Mutating a minibinder against a Klebsiella pneumoniae magnesium transporter

The starting design was a 66-residue minibinder that lay with two helices and their connecting loop against a mostly helical surface of a magnesium transporter from Klebsiella pneumoniae. All structures and binding outcomes here were computed, not measured.

Target, possibly a single domain of the transporter: SVVAAAQLKQLNEFARKLAHSSRRDKWVEKLFKLTEQEIHFVLQQLTGEQLAELILLLSPPRAGHLLYVMDSNALNLGLAYANPRVVEKALRSLNEDELHGVFNMMNPINAERYRERLRWGE

Starting binder: SAREAERAYERVKREALRVLERNRGGLSFEQRQAIYEVVYEAEERYEREQRREKRRGRRGRRRRRR

In the middle of the interface, binder Leu17, Tyr36 and Val39 covered a hydrophobic patch formed by target Ala52, Leu56 and Leu57. On one side, binder arginines paired with target Glu49 and Glu53. On the other, glutamates along the binder's second helix faced target Arg85 and Lys89, with binder Tyr40 lying among them.

Step 1. Given p.Tyr40His, the binder was predicted to bind far worse. The tyrosine had rested against target Arg85, Val86 and Lys89, and the variant could not be placed reliably. Histidine is smaller and more polar, so it may have covered too little of that surface for this version of the interface. The starting design remained the incumbent, meaning the best so far.

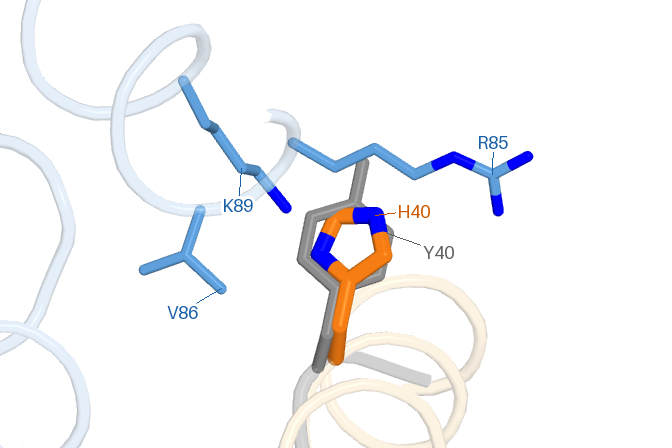
Binder p.Tyr40His by target Arg85, Val86 and Lys89, with the old side chain gray, the new one orange and target residues blue. Throughout, dashed lines are the polar contacts of just the one model drawn; the description keeps to bonds found in a majority of the models.

Step 2. Relative to the incumbent, p.Arg32Met greatly weakened the modelled association. Arg32, early in the second helix, had lain against target Glu49 and formed a salt bridge with it. No dependable pose emerged with methionine, which is long and flexible but neutral, suggesting that the charge mattered.

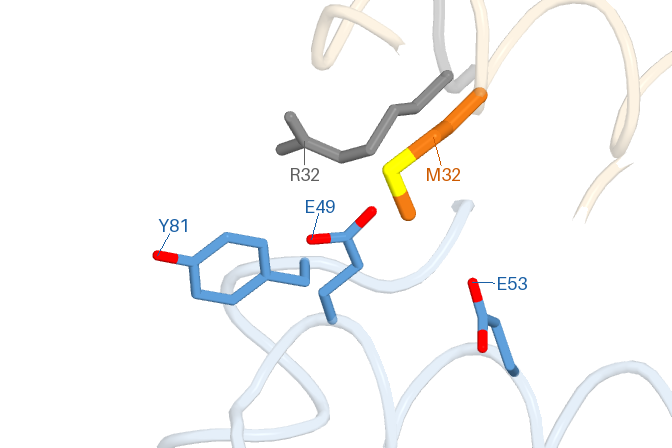
Binder p.Arg32Met with target Glu49, Glu53 and Tyr81.

Step 3. The predicted grip of the variant carrying p.Leu17Phe, p.Arg24Glu and p.Glu47Tyr loosened sharply. Leu17 had touched target Leu57, the binder's loop residue Arg24 had paired with target Glu49 and Glu53, and Glu47 with target Lys89. Putting an acid beside target glutamates was a plausible culprit, but the new placement was uncertain and the mutations were not separated.

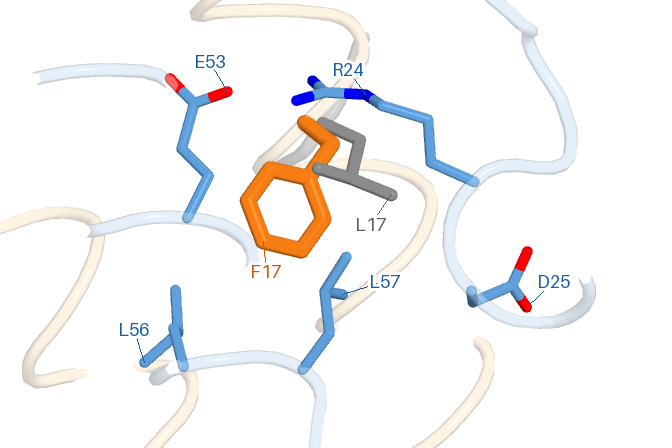
Binder p.Leu17Phe, laid onto the earlier pose, near target Arg24, Leu56 and Leu57.

Step 4. With p.Glu44Trp, the binder was expected to bind much worse. Glu44 on the second helix had both leaned on target Lys89 and paired with its charge. Tryptophan gave no trustworthy complex, perhaps because a bulky neutral ring could not replace that ion pair.

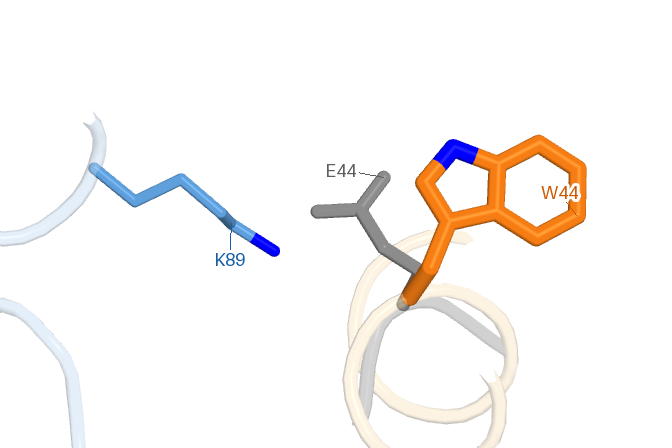
Binder p.Glu44Trp beside target Lys89.

Step 5. Compared with the incumbent, p.Leu20His severely weakened the computed association. Leu20 on the first helix had nestled against target Glu53, and the histidine's position was unresolved. A glutamate has a nonpolar stem as well as a charged tip, and leucine may have suited that stem better.

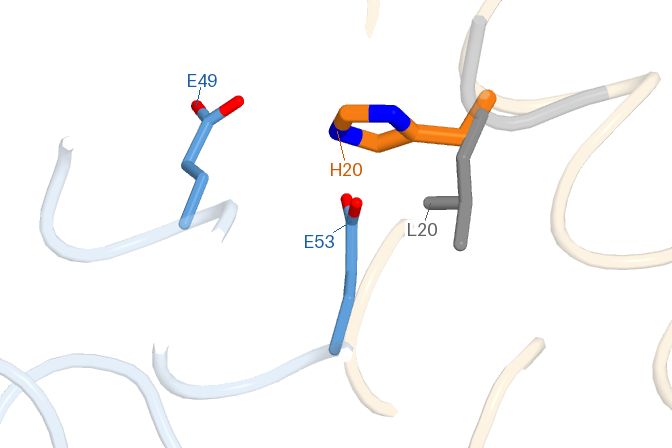
Binder p.Leu20His, superimposed on the earlier pose, with target Glu49 and Glu53.

Step 6. The modelled grip of the p.Arg32Trp variant loosened drastically. Tryptophan could not reproduce the salt bridge to target Glu49, and the binder found no convincing seat. Together with the methionine result, this suggested that hydrophobic bulk was no substitute for positive charge here.

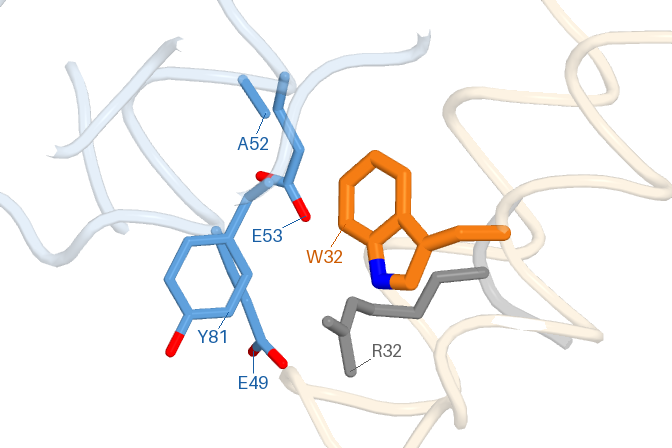
Binder p.Arg32Trp among target Glu49, Ala52, Glu53 and Tyr81.

Step 7. Given p.Tyr40Glu, the binder was predicted to bind far worse. An acid might seem a good match for target Arg85 and Lys89, yet no reliable arrangement resulted. The ring had probably been useful for covering their long aliphatic stems and target Val86, which glutamate would do poorly.

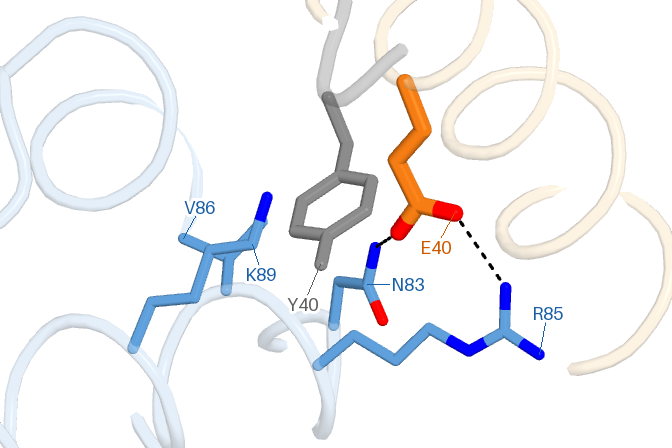
Binder p.Tyr40Glu with target Asn83, Arg85, Val86 and Lys89.

Step 8. Relative to the incumbent, p.Leu17Ile greatly weakened the predicted association. Leu17 on the first helix had met target Leu57, while the variant's docking was uncertain. Isoleucine branches closer to the backbone and may have fitted differently, but the contacts did not explain so large a loss.

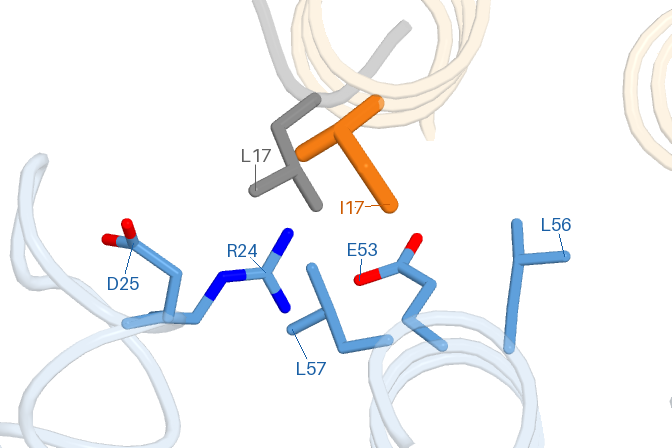
Binder p.Leu17Ile near target Arg24, Leu56 and Leu57.

Step 9. The computed grip of the p.Glu37Lys variant loosened severely. Glu37 on the second helix had hydrogen-bonded to target Asn83 and lain along target Arg85 in a salt bridge. Lysine presumably turned that attraction into repulsion, and no credible pose remained.

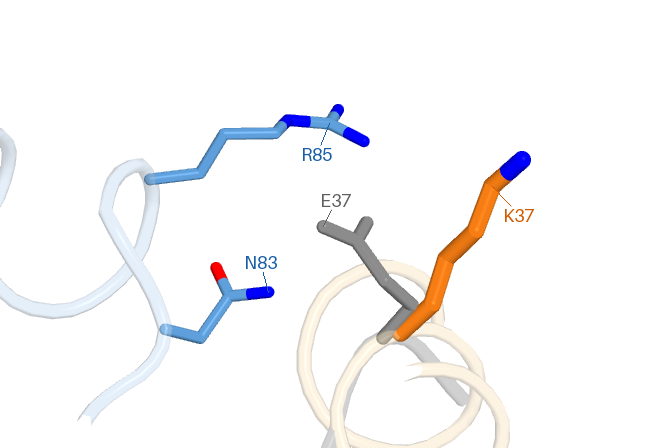
Binder p.Glu37Lys, laid onto the earlier pose, with target Asn83 and Arg85.

Step 10. With p.Phe29Tyr, the binder was expected to bind better, and this variant became the incumbent. At the start of the second helix, Phe29 had only grazed target Ala80 and Tyr81, and tyrosine brushed Ala82 as well. Elsewhere, binder Lys13 gained a hydrogen bond to the backbone of target Leu57, while binder Glu21 lost its salt bridge to target Arg24. Such light local contact did not clearly explain the gain, which may have reflected a small shift in seating.

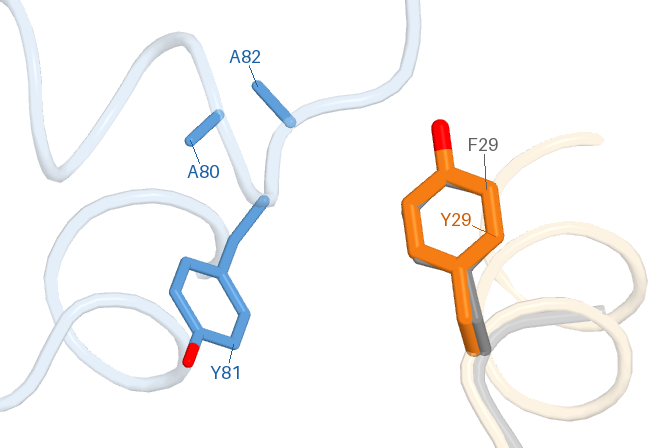
Binder p.Phe29Tyr beside target Ala80, Tyr81 and Ala82.

Step 11. Against the new incumbent, p.Leu20Gln, p.Glu21Tyr and p.Glu41Leu together greatly weakened the modelled association. Leu20 had rested on target Glu53, Glu21 had hydrogen-bonded to target His20, and Glu41 had paired with target Arg85. The variant could not be positioned with confidence. A polar residue at 20 echoed step 5, though any of the mutations could have contributed.

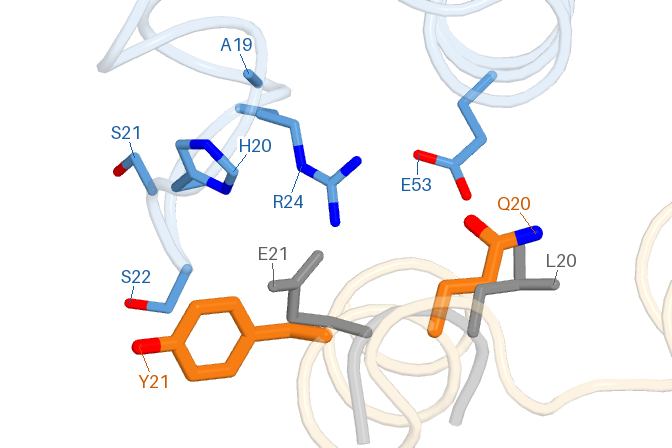
Binder p.Glu21Tyr and p.Leu20Gln near target His20, Arg24 and Glu53.

Step 12. The predicted grip of the variant with p.Tyr36His, p.Tyr40Lys and p.Glu41Leu loosened sharply. Tyr36 had covered target Ala52, Leu56 and Asn83, while Tyr40 and Glu41 had both engaged target Arg85. No clear binding mode survived. Shrinking the central ring while adding a base and removing an acid beside a positive patch was plausibly a compounded mismatch.

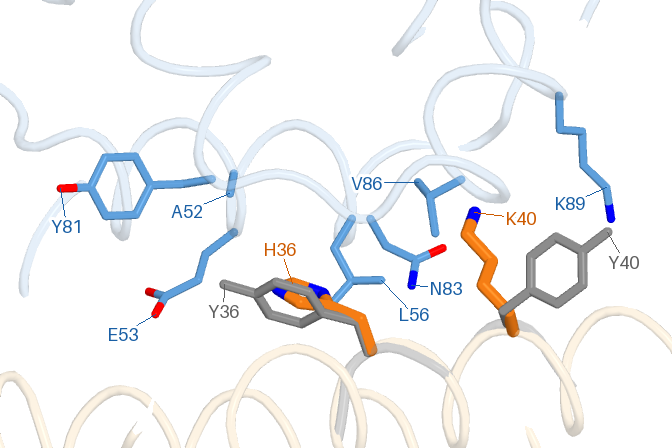
Binder p.Tyr36His and p.Tyr40Lys, overlaid on the earlier pose, with target Ala52, Leu56, Asn83, Val86 and Lys89.

Step 13. Given p.Leu20Phe, p.Glu37His and p.Glu43Ala, the binder was predicted to bind much worse. Leu20 had contacted target Glu53, Glu37 had held target Asn83 and Arg85, and Glu43 had touched target Pro60 while pairing with Lys89. The new contacts could not be established. Lost acidity or crowding at position 20 might have been responsible.

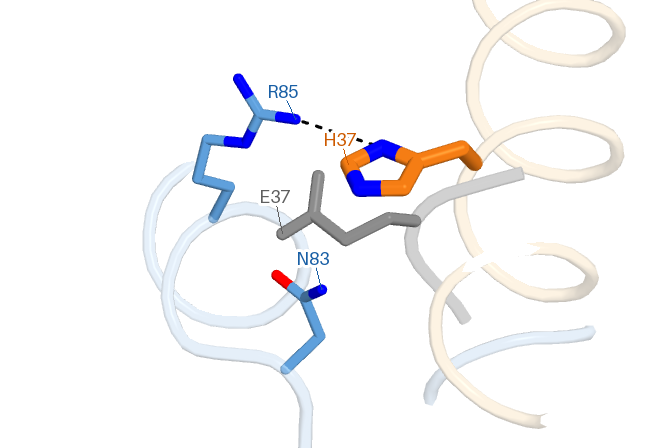
Binder p.Glu37His with target Asn83 and Arg85.

Step 14. Relative to the incumbent, p.Arg32Glu, p.Val39Ile and p.Glu47Asp severely weakened the computed association. Arg32 had lain against target Tyr81 and bridged to Glu49, Val39 had met target Leu56, and Glu47 had paired with target Lys89. The variant lacked a dependable pose. Repulsion at position 32 would fit the earlier losses there, although the two conservative mutations could not be cleared.

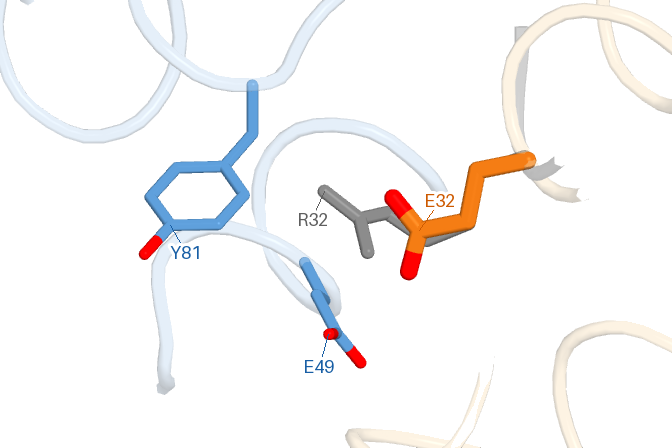
Binder p.Arg32Glu, laid onto the earlier pose, beside target Glu49 and Tyr81.

Step 15. The modelled grip of the p.Glu43Tyr variant tightened, and the mutation joined Tyr29 in the incumbent. Glu43 on the second helix had touched target Pro60 and formed a salt bridge with Lys89. Tyrosine gave up the bridge and lay against target Ser59, Pro60 and Lys89. Broader packing apparently outweighed the lost charge, perhaps because binder Glu44 and Glu47 were still near that lysine.

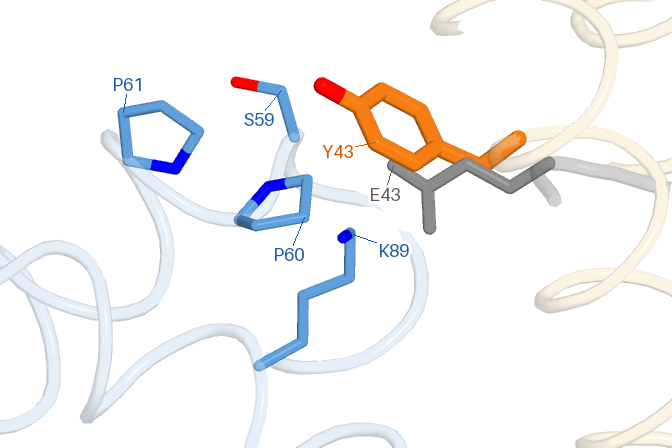
Binder p.Glu43Tyr with target Ser59, Pro60, Pro61 and Lys89.

Step 16. Given p.Tyr40His, this incumbent was expected to bind about as well as before, and it kept its tyrosine. Histidine met the same target residues, Arg85, Val86 and Lys89. The identical mutation had been very costly in step 1, so Tyr29, Tyr43 or both had apparently made the interface tolerant of a smaller ring.

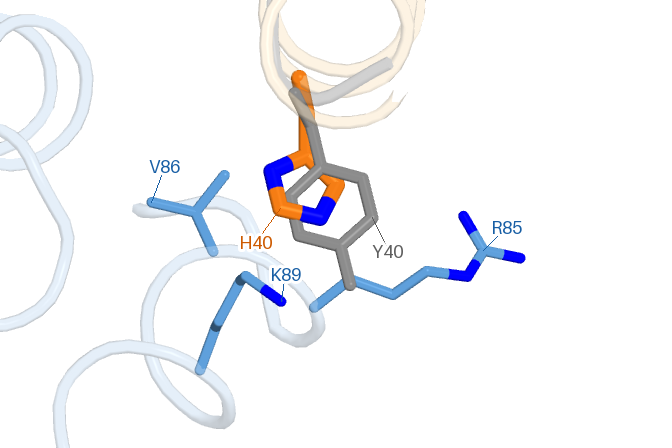
Binder p.Tyr40His against target Arg85, Val86 and Lys89.

Step 17. Compared with the incumbent, p.Arg24Ala, p.Gln33Gly and p.Glu37Gln greatly weakened the predicted association. Binder Arg24 had paired with target Glu49 and Glu53, Gln33 had hydrogen-bonded to target Asn83 and the Tyr81 backbone, and Glu37 had engaged target Asn83 and Arg85. The variant had no reliable placement. Stripping these polar anchors probably hurt, and glycine may also have destabilized the helix, but no single cause was isolated.

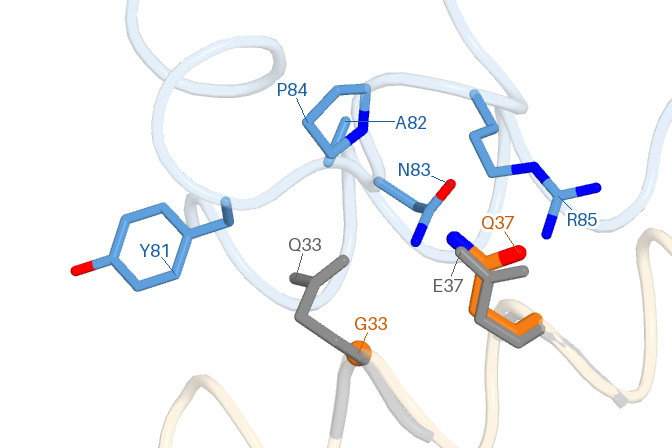
Binder p.Gln33Gly and p.Glu37Gln, superimposed on the earlier pose, near target Tyr81, Asn83 and Arg85.

Step 18. The computed grip of the variant with p.Glu37Asp, p.Tyr40Phe and p.Glu41Asp tightened, and all three passed into the incumbent. Asp37 no longer lay along target Arg85 but kept that salt bridge and the hydrogen bond to Asn83. Phe40 covered the same residues as tyrosine, Asp41 still paired with target Arg85, and binder Glu44 gained a bridge to it. Shorter acids around a less polar ring may have fitted this patch better, though the credit belonged to the set.

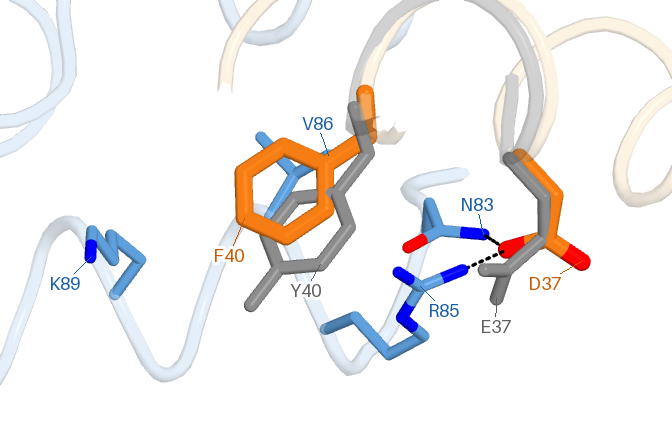
Binder p.Tyr40Phe and p.Glu37Asp with target Asn83, Arg85, Val86 and Lys89.

Step 19. With p.Phe40His, the binder was predicted to bind about the same, so Phe40 stayed. Both rings rested on target Arg85, Val86 and Lys89. As in step 16, having a flat ring there seemed to matter more than its identity in this background.

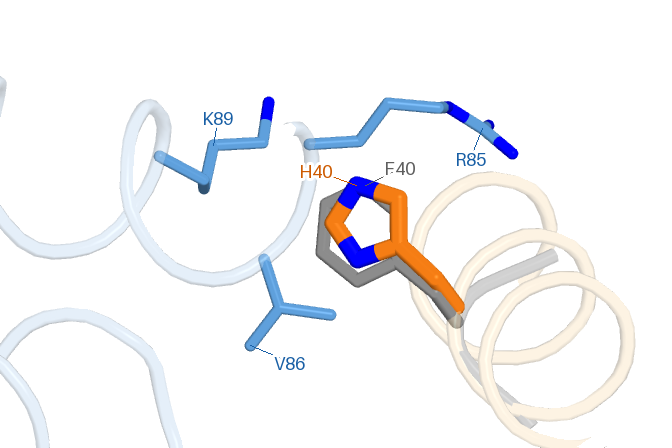
Binder p.Phe40His beside target Arg85, Val86 and Lys89.

The best design overall came from step 18 and carried p.Phe29Tyr, p.Glu37Asp, p.Tyr40Phe, p.Glu41Asp and p.Glu43Tyr. It was predicted to bind far better than the start, with a confidently modelled interface.

Final binder: SAREAERAYERVKREALRVLERNRGGLSYEQRQAIYDVVFDAYERYEREQRREKRRGRRGRRRRRR

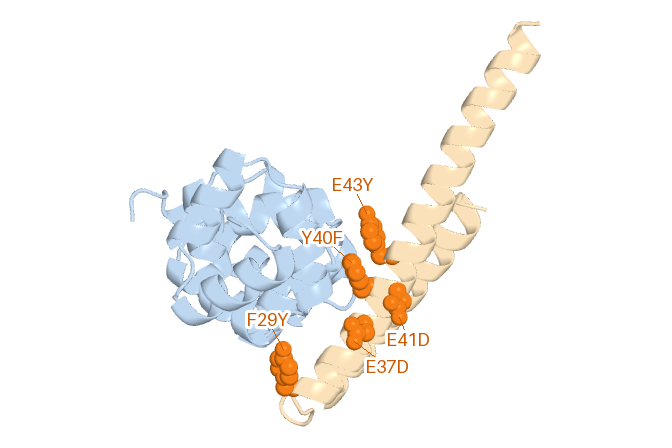
The whole final complex, with the target pale blue, the binder pale orange and the side chains that differ from the start as orange spheres.

For this target, the predictions favored a hydrophobic centre flanked by complementary charges. Binder Leu17, Tyr36 and Val39 covered the patch around target Leu56 and Leu57, with Leu20 against target Glu53. Binder Arg24 and Arg32 supplied positive charge to the acidic side around target Glu49, and Gln33 supplied hydrogen bonds to the target loop from Tyr81 to Asn83, near which tyrosine was preferred to phenylalanine at binder position 29. The basic side favored acids at binder positions 37, 41, 44 and 47, a ring at 40 over target Arg85, Val86 and Lys89, and tyrosine at 43 against target Pro60. Support for positions 24, 33, 36, 39, 41 and 47 came only from contacts and combined mutations.

The predictions argued against removing the binder's charge at 32, reversing it at 37, or placing glutamate at 40 or tryptophan at 44. They also disfavored replacing Leu17 or Leu20, even with isoleucine in the case of Leu17. Histidine at 40 was tolerated only after the surrounding interface had improved, and it offered no predicted gain.